An antibody aimed at this site on a DUF1415 domain-containing protein, from the Bacteroidota/Chlorobiota group, has to cover hydrophobic surface while finding partners for many acidic side chains. Every structure and effect on binding here comes from computation, not measurement.

Target: MAHSNVVTETQNWIRSVVIGCNFCPFAAKAMLRNTIRYTVMADCTTEQALDGLTEEFRLLSENDSIETSFLIFEHSFANFDNYLDIVHLAESVAASKSWKGIFQVAGFHPEYCFEGEDADDPANFTNRSMYPMFHILRERSITAAVEHFPNTDTIPERNIEYAQGKGLKYMELLRASCFAS

Starting antibody Fv: VH: QVQLVQSGAEVKKPGSSVKVSCKASGGSFKLRLVSWVRQAPGQGLEWMGWINAHFGITNYAQKFQGRVIITADESSNTAYMELNSLKSEDTAVYYCAKIRKYTLPWLPGYTSYWMDIWGQGTMVTVSS VL: DIVLTQTPLSLPVSLGDQASISCRSSQSLQDFFGANQLHWYLQKPGQSPKLLIYKASYRYSGVPDRFSGSGSGTDFTLKISRVEAEDLGVYFCSQFFEDTPITFGAGTKLELK

Folding the sequences together gives this model.
């Protein structure tokens, strides 16, 4: 039941924040089609997290019905600076000879802060998930998204303006509402 | 309000070295991506290199490869640029600039960079 | 290295004039996502450069709406609809395209006639 809360809270966040604030234009479609995979690692080391990532790559390679995957860390990587280290390593795995050109990894974290931003900037909430996690995307899905969405180059500025217009308090309360209890 | 404050002007002899500091102050941010750019008197802007302070990863312009060392200290929110084997043509104002980086949560290959906040500049004069 | 060619190198104006500055890149600065990685800076006399426009067309915070940027690929333009005294100085275009070295145009000096 504890890990069902982790996935439920993550799904609440995708619905309320990612889709509800329109931060990711294709998220609603993936959610509606039930093509999102969720994997929870309760407590793990860096090496175990990277092994889990490689397993997710293998599963996605074998299963075209799964559009994208989240690898969610329930009790690990709570410190954002330590999380950045593992995201950097995860990106290196995705760029390796075995996986080059197939997948990309995006980072999400409860204390996410864009490089060069103030930690109190509401724009950081585009990436402030309920738990530290990797978002694993197919490069072909990214290519298709760019081809089918007009003006994809404007999405970051739109997201920043939206979040800053709502303000820090609003974004904090919206994220907090995603907790199951 | 974020500011980058650089160390003071320096006068150096040819063959020596200079180390310029750049400290971020204001706000609650960490100085992570820093670029160094110089401007000789009456000349345009010349990029020297950048550092990612968290990972210690640097990228140097080929012209300065082997002579420039860019470092950072996360605990003091300060970046440094050291230029060795100084020549008279190194006389310039040296700027640090904060690099803003944006990515998208669902398009992780989307990455844009620009220098949004610059330090006040440090005049380095190389003369005998 | 990507070469940025600015024209004109000197632009004499009267206050209230419209001004237009061109930057041409030796290769396209438009990335896979359609974003143009070209930025405009103003350096006033005795000051450090300040960001005006990023990604070809987005005004940085606090920049007056009389400044606008346009263009795509290799050809970019900065326009000032009504030049004011505080707009005088040297304008630089700059690119930060993917893994290439950062480069700058030679600058355009906006000065009174």

HC and LC mark the binder's heavy and light chains, and unmarked residues are the target's. Numbering is sequential along each chain. At the start, hydrophobic residues of HC CDR3 meet F108, L137 and I142, while basic residues on both chains pair with D81, E115, E117 and E157. Each variant is built on the best design so far, the baseline, and compared with it.

Would you expect HC R32F/L107Y with LC K55R to make a better or a worse binder?

Result: A far worse one, by prediction. In the baseline, HC R32 and LC K55 form salt bridges with D81 and E157, and HC L107 rests against I142. The variant cannot be placed reliably on the target, so its contacts offer no explanation.

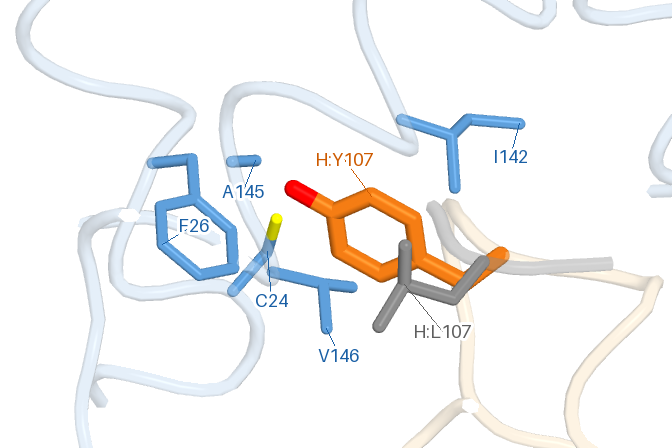
HC L107Y is shown near F26, I142 and V146, with the old side chain gray, the new one orange and target residues blue. The close-ups each come from a single predicted structure, whose polar contacts are dashed; the text goes by what most predictions agree on, which may be fewer bonds.

In short, what is the expected effect of HC P105G/Y110L on binding?

Result: It is expected to enhance binding, and becomes the baseline. HC G105 trades proline's contact with F108 for a backbone hydrogen bond to H135. HC L110 gives up D153, keeps P156 and adds T152. Nearby, HC Y102 and HC T103 gain hydrogen bonds to T126 and N127. Glycine's flexibility and free backbone NH may let the loop settle closer, though either substitution could contribute.

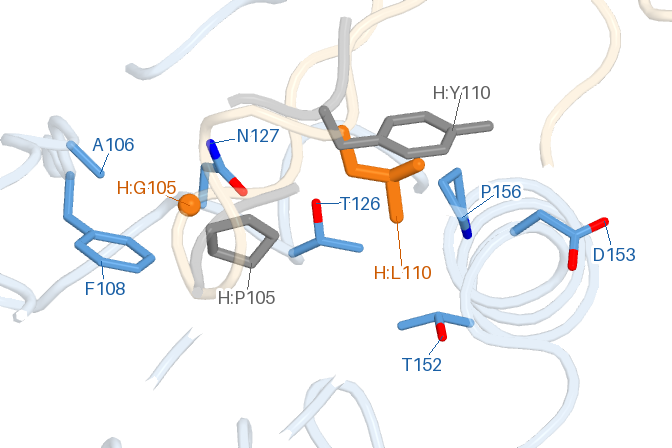
HC P105G/Y110L is shown with F108, N127, T152 and P156.

Does the antibody bind better with HC R32M/F55Y and LC Y58L?

Result: No, predicted binding is far worse. HC M32 touches G116 instead of pairing with D81, and HC H54 loses its hydrogen bond to D85. HC Y55 bonds to the L84 backbone, while LC L58 still meets E157. Removing a positive charge from this acidic surface is a plausible cause.

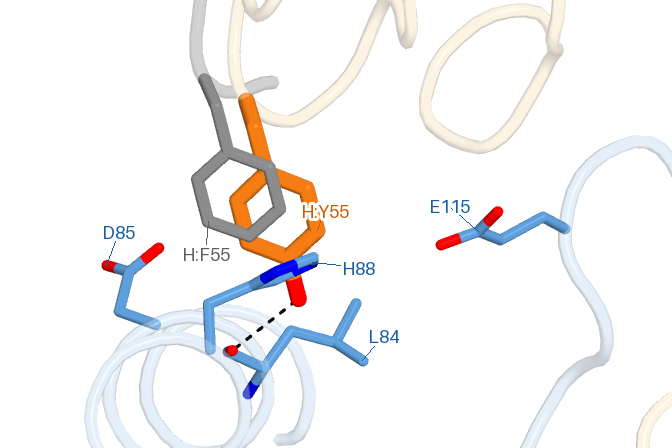
HC F55Y is shown with L84, D85 and H88.

Does HC F29S/G105P with LC F32P reduce affinity?

Result: Yes, it reduces predicted affinity. HC P105 regains F108, but the loop's hydrogen bonds to H135, T126 and N127 disappear. HC S29 exchanges contact with G116 and E117 for a bond to D118, and LC P32 loses the ring's contacts with T143 and V146. Any of these losses could matter.

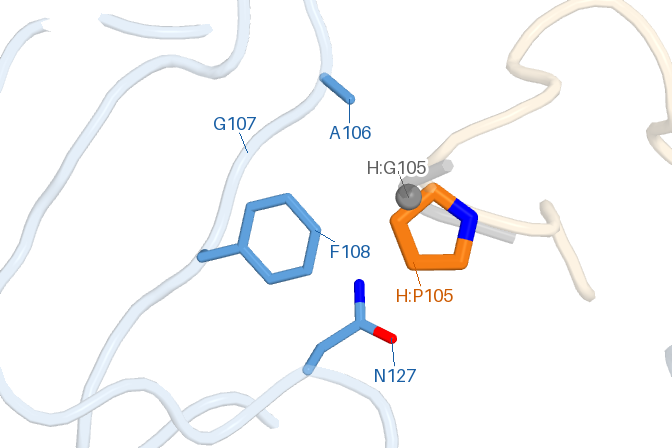
HC G105P is shown with A106, F108 and N127.

Does HC S28L with LC Y54E hurt binding?

Result: No, computed binding is essentially unchanged, and the baseline stays. HC L28 loses serine's side-chain bond to D118, but keeps the backbone bond and reaches D120. In the framework, LC E54 still lies against E157 despite their like charges. These positions may be tolerant, or the effects may cancel.

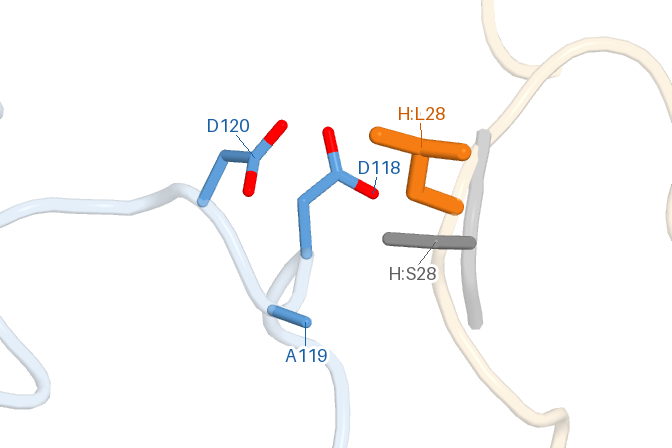
HC S28L is shown with D118, A119 and D120.

Is HC K30Y/G105M with LC G34R predicted to strengthen or weaken binding?

Result: It is predicted to weaken it. HC Y30 forfeits a salt bridge to D81. HC M105 leans on F108 and N127, while the loop's same three hydrogen bonds go. A new bond from LC R34 to the V146 backbone apparently cannot compensate.

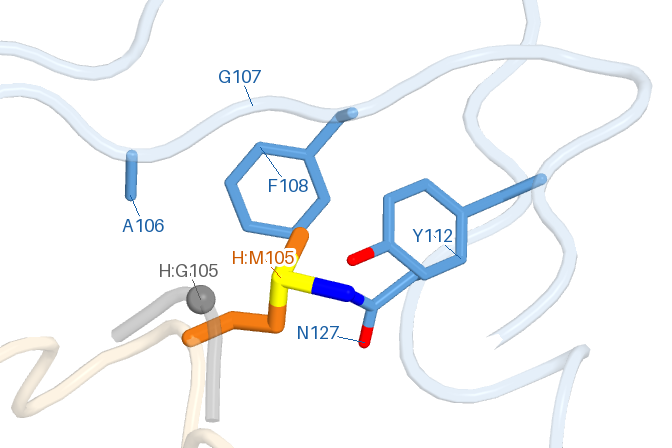
HC G105M is shown with F108, Y112 and N127.

Would HC L31M/H54R/G105P make this a better or a worse binder?

Result: A far worse binder, as modelled. HC R54 forms salt bridges with D81 and D85, and HC position 31 has no stable contact before or after. Proline at HC 105 again comes with the loss of the three loop hydrogen bonds, which may outweigh the new charge pairs.

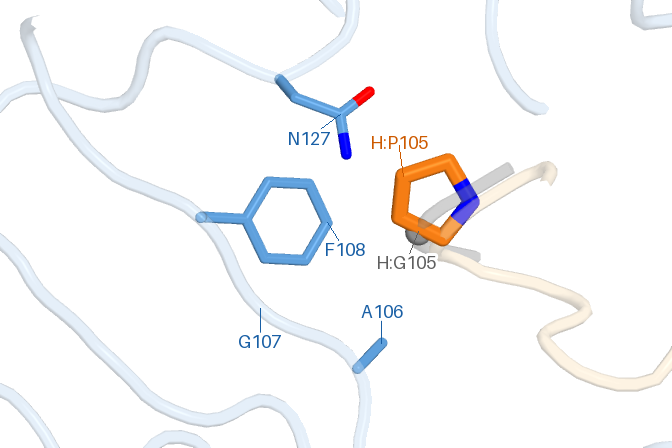
HC G105P is shown with G107, F108 and N127.

What effect should HC L110S with LC K55H have on binding?

Result: It is expected to diminish binding greatly. Small, polar HC S110 no longer covers T152 and P156. LC H55 hydrogen-bonds to E157 but, being mostly neutral, does not replace lysine's salt bridge. Both the lost hydrophobic cover and the lost charge probably count.

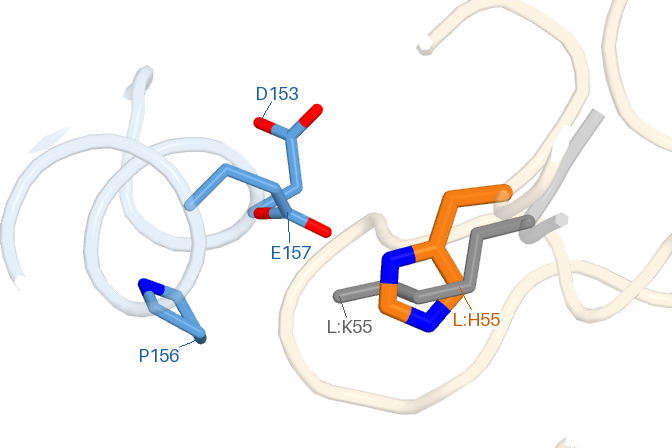
LC K55H is shown with D153, P156 and E157.

Is the target bound better with HC G105F and LC Y54W?

Result: No, modelled binding is far worse. LC W54 lies against E157 as tyrosine does. HC F105 contacts F108, T126 and N127, but the backbone bonds to H135 and N127 go, and HC W106 shifts from I14 and V18 to P25 and F26. The added bulk seems to displace the loop.

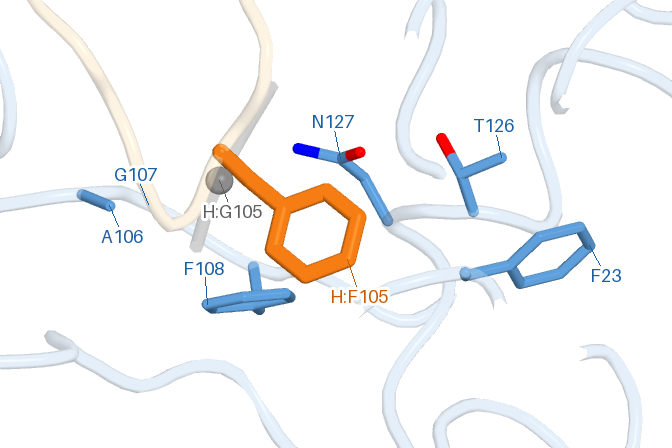
HC G105F is shown with F108, T126 and N127.

Does HC Y102F/L110I lower affinity for the target?

Result: Yes, computed affinity falls sharply. Both side chains keep their packing partners, but HC F102 lacks the hydroxyl that bonds to T126, and the backbone bonds to N127 and H135 also vanish. The hydroxyl may brace the loop, though isoleucine's different branching could also disturb it.

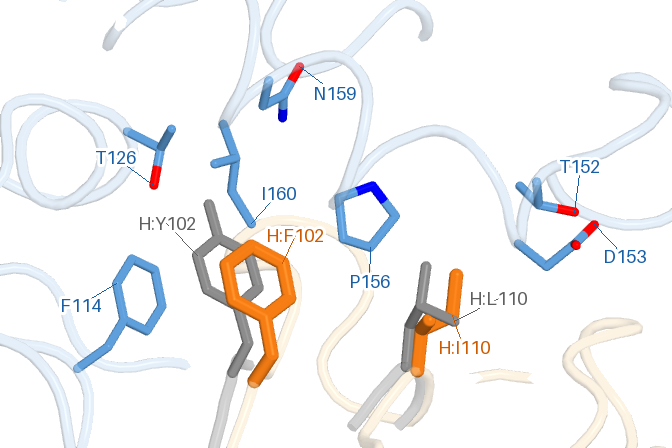
HC Y102F/L110I is shown with F114, T126, T152 and P156.

Does LC Y54F/Y58D harm binding?

Result: Yes, it is predicted to hurt. LC F54 keeps its contact with E157, whereas LC D58 replaces a ring against that glutamate with a negative charge. Repulsion is plausible, although the earlier variant containing LC Y54E tolerates an acid near the same residue.

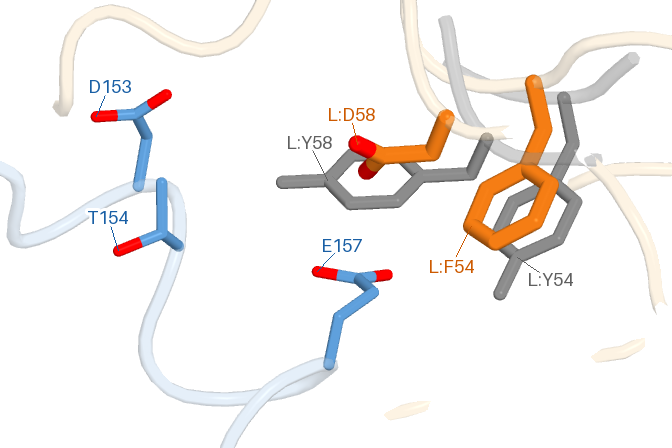
LC Y54F/Y58D is shown with D153, T154 and E157.

Should HC F55Y/I57E with LC Q37F strengthen or weaken binding?

Result: It is predicted to strengthen it, and all three substitutions join the baseline. HC Y55 stays against L84 and H88 and adds a hydrogen bond to the L84 backbone. HC E57 bonds to H88, which isoleucine only grazes. LC position 37 has no stable contact either way. The two new bonds probably help, but HC F55Y also appears in a far worse variant, so it guarantees nothing.

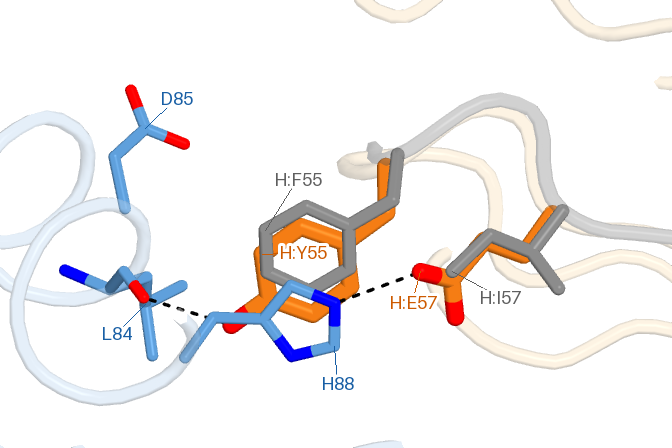
HC F55Y/I57E is shown with L84, D85 and H88.

Could you assess whether HC N52D/Y113I gives a better or a worse binder?

Result: A better binder by prediction, and the new baseline. HC D52 loses asparagine's hydrogen bond to E115, and HC position 113 makes no lasting contact in either form. Meanwhile, HC R32 moves its salt bridge from D81 to E115, and LC K55 gains a bond to the D153 backbone. Direct contacts do not explain the gain, which may be indirect.

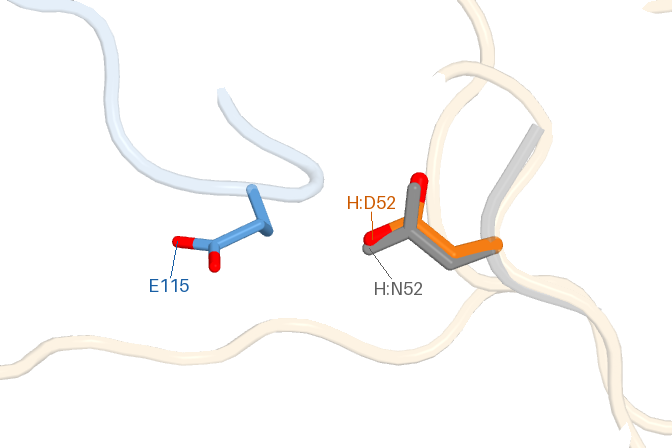
HC N52D is shown with E115.

Briefly, how is HC G105K/L107F expected to affect binding?

Result: It is expected to diminish it. HC K105 reaches A106, F108 and N127 and bonds to Y112, while HC F107 keeps I142 and adds F26 and A145. Yet the loop's backbone bonds to N127 and H135 are lost, suggesting again that extra side-chain contact is a poor exchange for them.

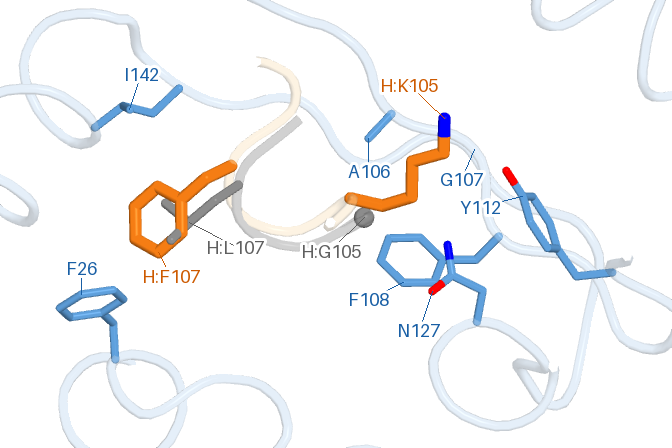
HC G105K/L107F is shown with F26, F108, Y112, N127 and I142.

Which design is best overall?

It carries HC N52D/F55Y/I57E/P105G/Y110L/Y113I and LC Q37F, and is predicted to bind far better than the start, with a confidently modelled interface.

Final design: VH: QVQLVQSGAEVKKPGSSVKVSCKASGGSFKLRLVSWVRQAPGQGLEWMGWIDAHYGETNYAQKFQGRVIITADESSNTAYMELNSLKSEDTAVYYCAKIRKYTLGWLPGLTSIWMDIWGQGTMVTVSS VL: DIVLTQTPLSLPVSLGDQASISCRSSQSLQDFFGANFLHWYLQKPGQSPKLLIYKASYRYSGVPDRFSGSGSGTDFTLKISRVEAEDLGVYFCSQFFEDTPITFGAGTKLELK

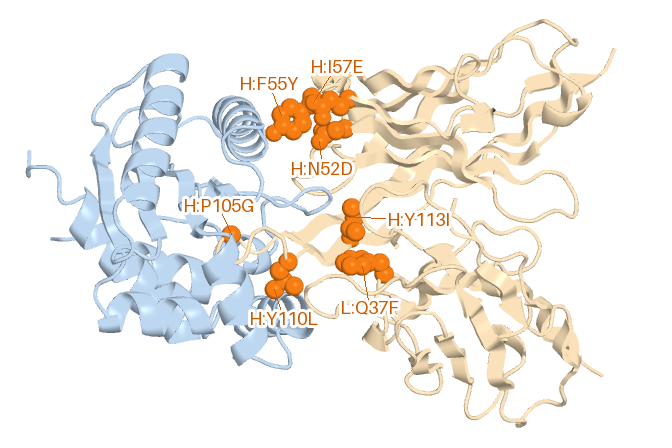
The final complex shows the target in pale blue, the binder in pale orange and side chains that differ from the start as orange spheres.

What does this target want from a binder?

The predictions favor an HC CDR3 whose backbone can bond to N127 and H135. That points to glycine at HC 105, with tyrosine at HC 102 bonding to T126. Hydrophobic side chains surround these bonds: HC W106 meets I14, V18, F70 and F108, HC L107 and HC P108 meet I142, HC L110 covers P156, and LC F32 and LC F33 cover V146.

At the acidic patches, they favor positive charges: HC K30 for D81, HC R32 for E115, HC R100 for E117 and LC K55 for E157. Along the helix from D81 to H88, they favor hydrogen-bonding side chains such as HC H54, HC Y55 and HC E57.

Because substitutions always come in groups, these preferences are inferences. The most consistent warning is against anything larger than glycine at HC 105. The predictions also discourage removing the HC 102 hydroxyl, putting a small polar residue at HC 110, neutralizing the salt-bridging residues or placing an acid at LC 58.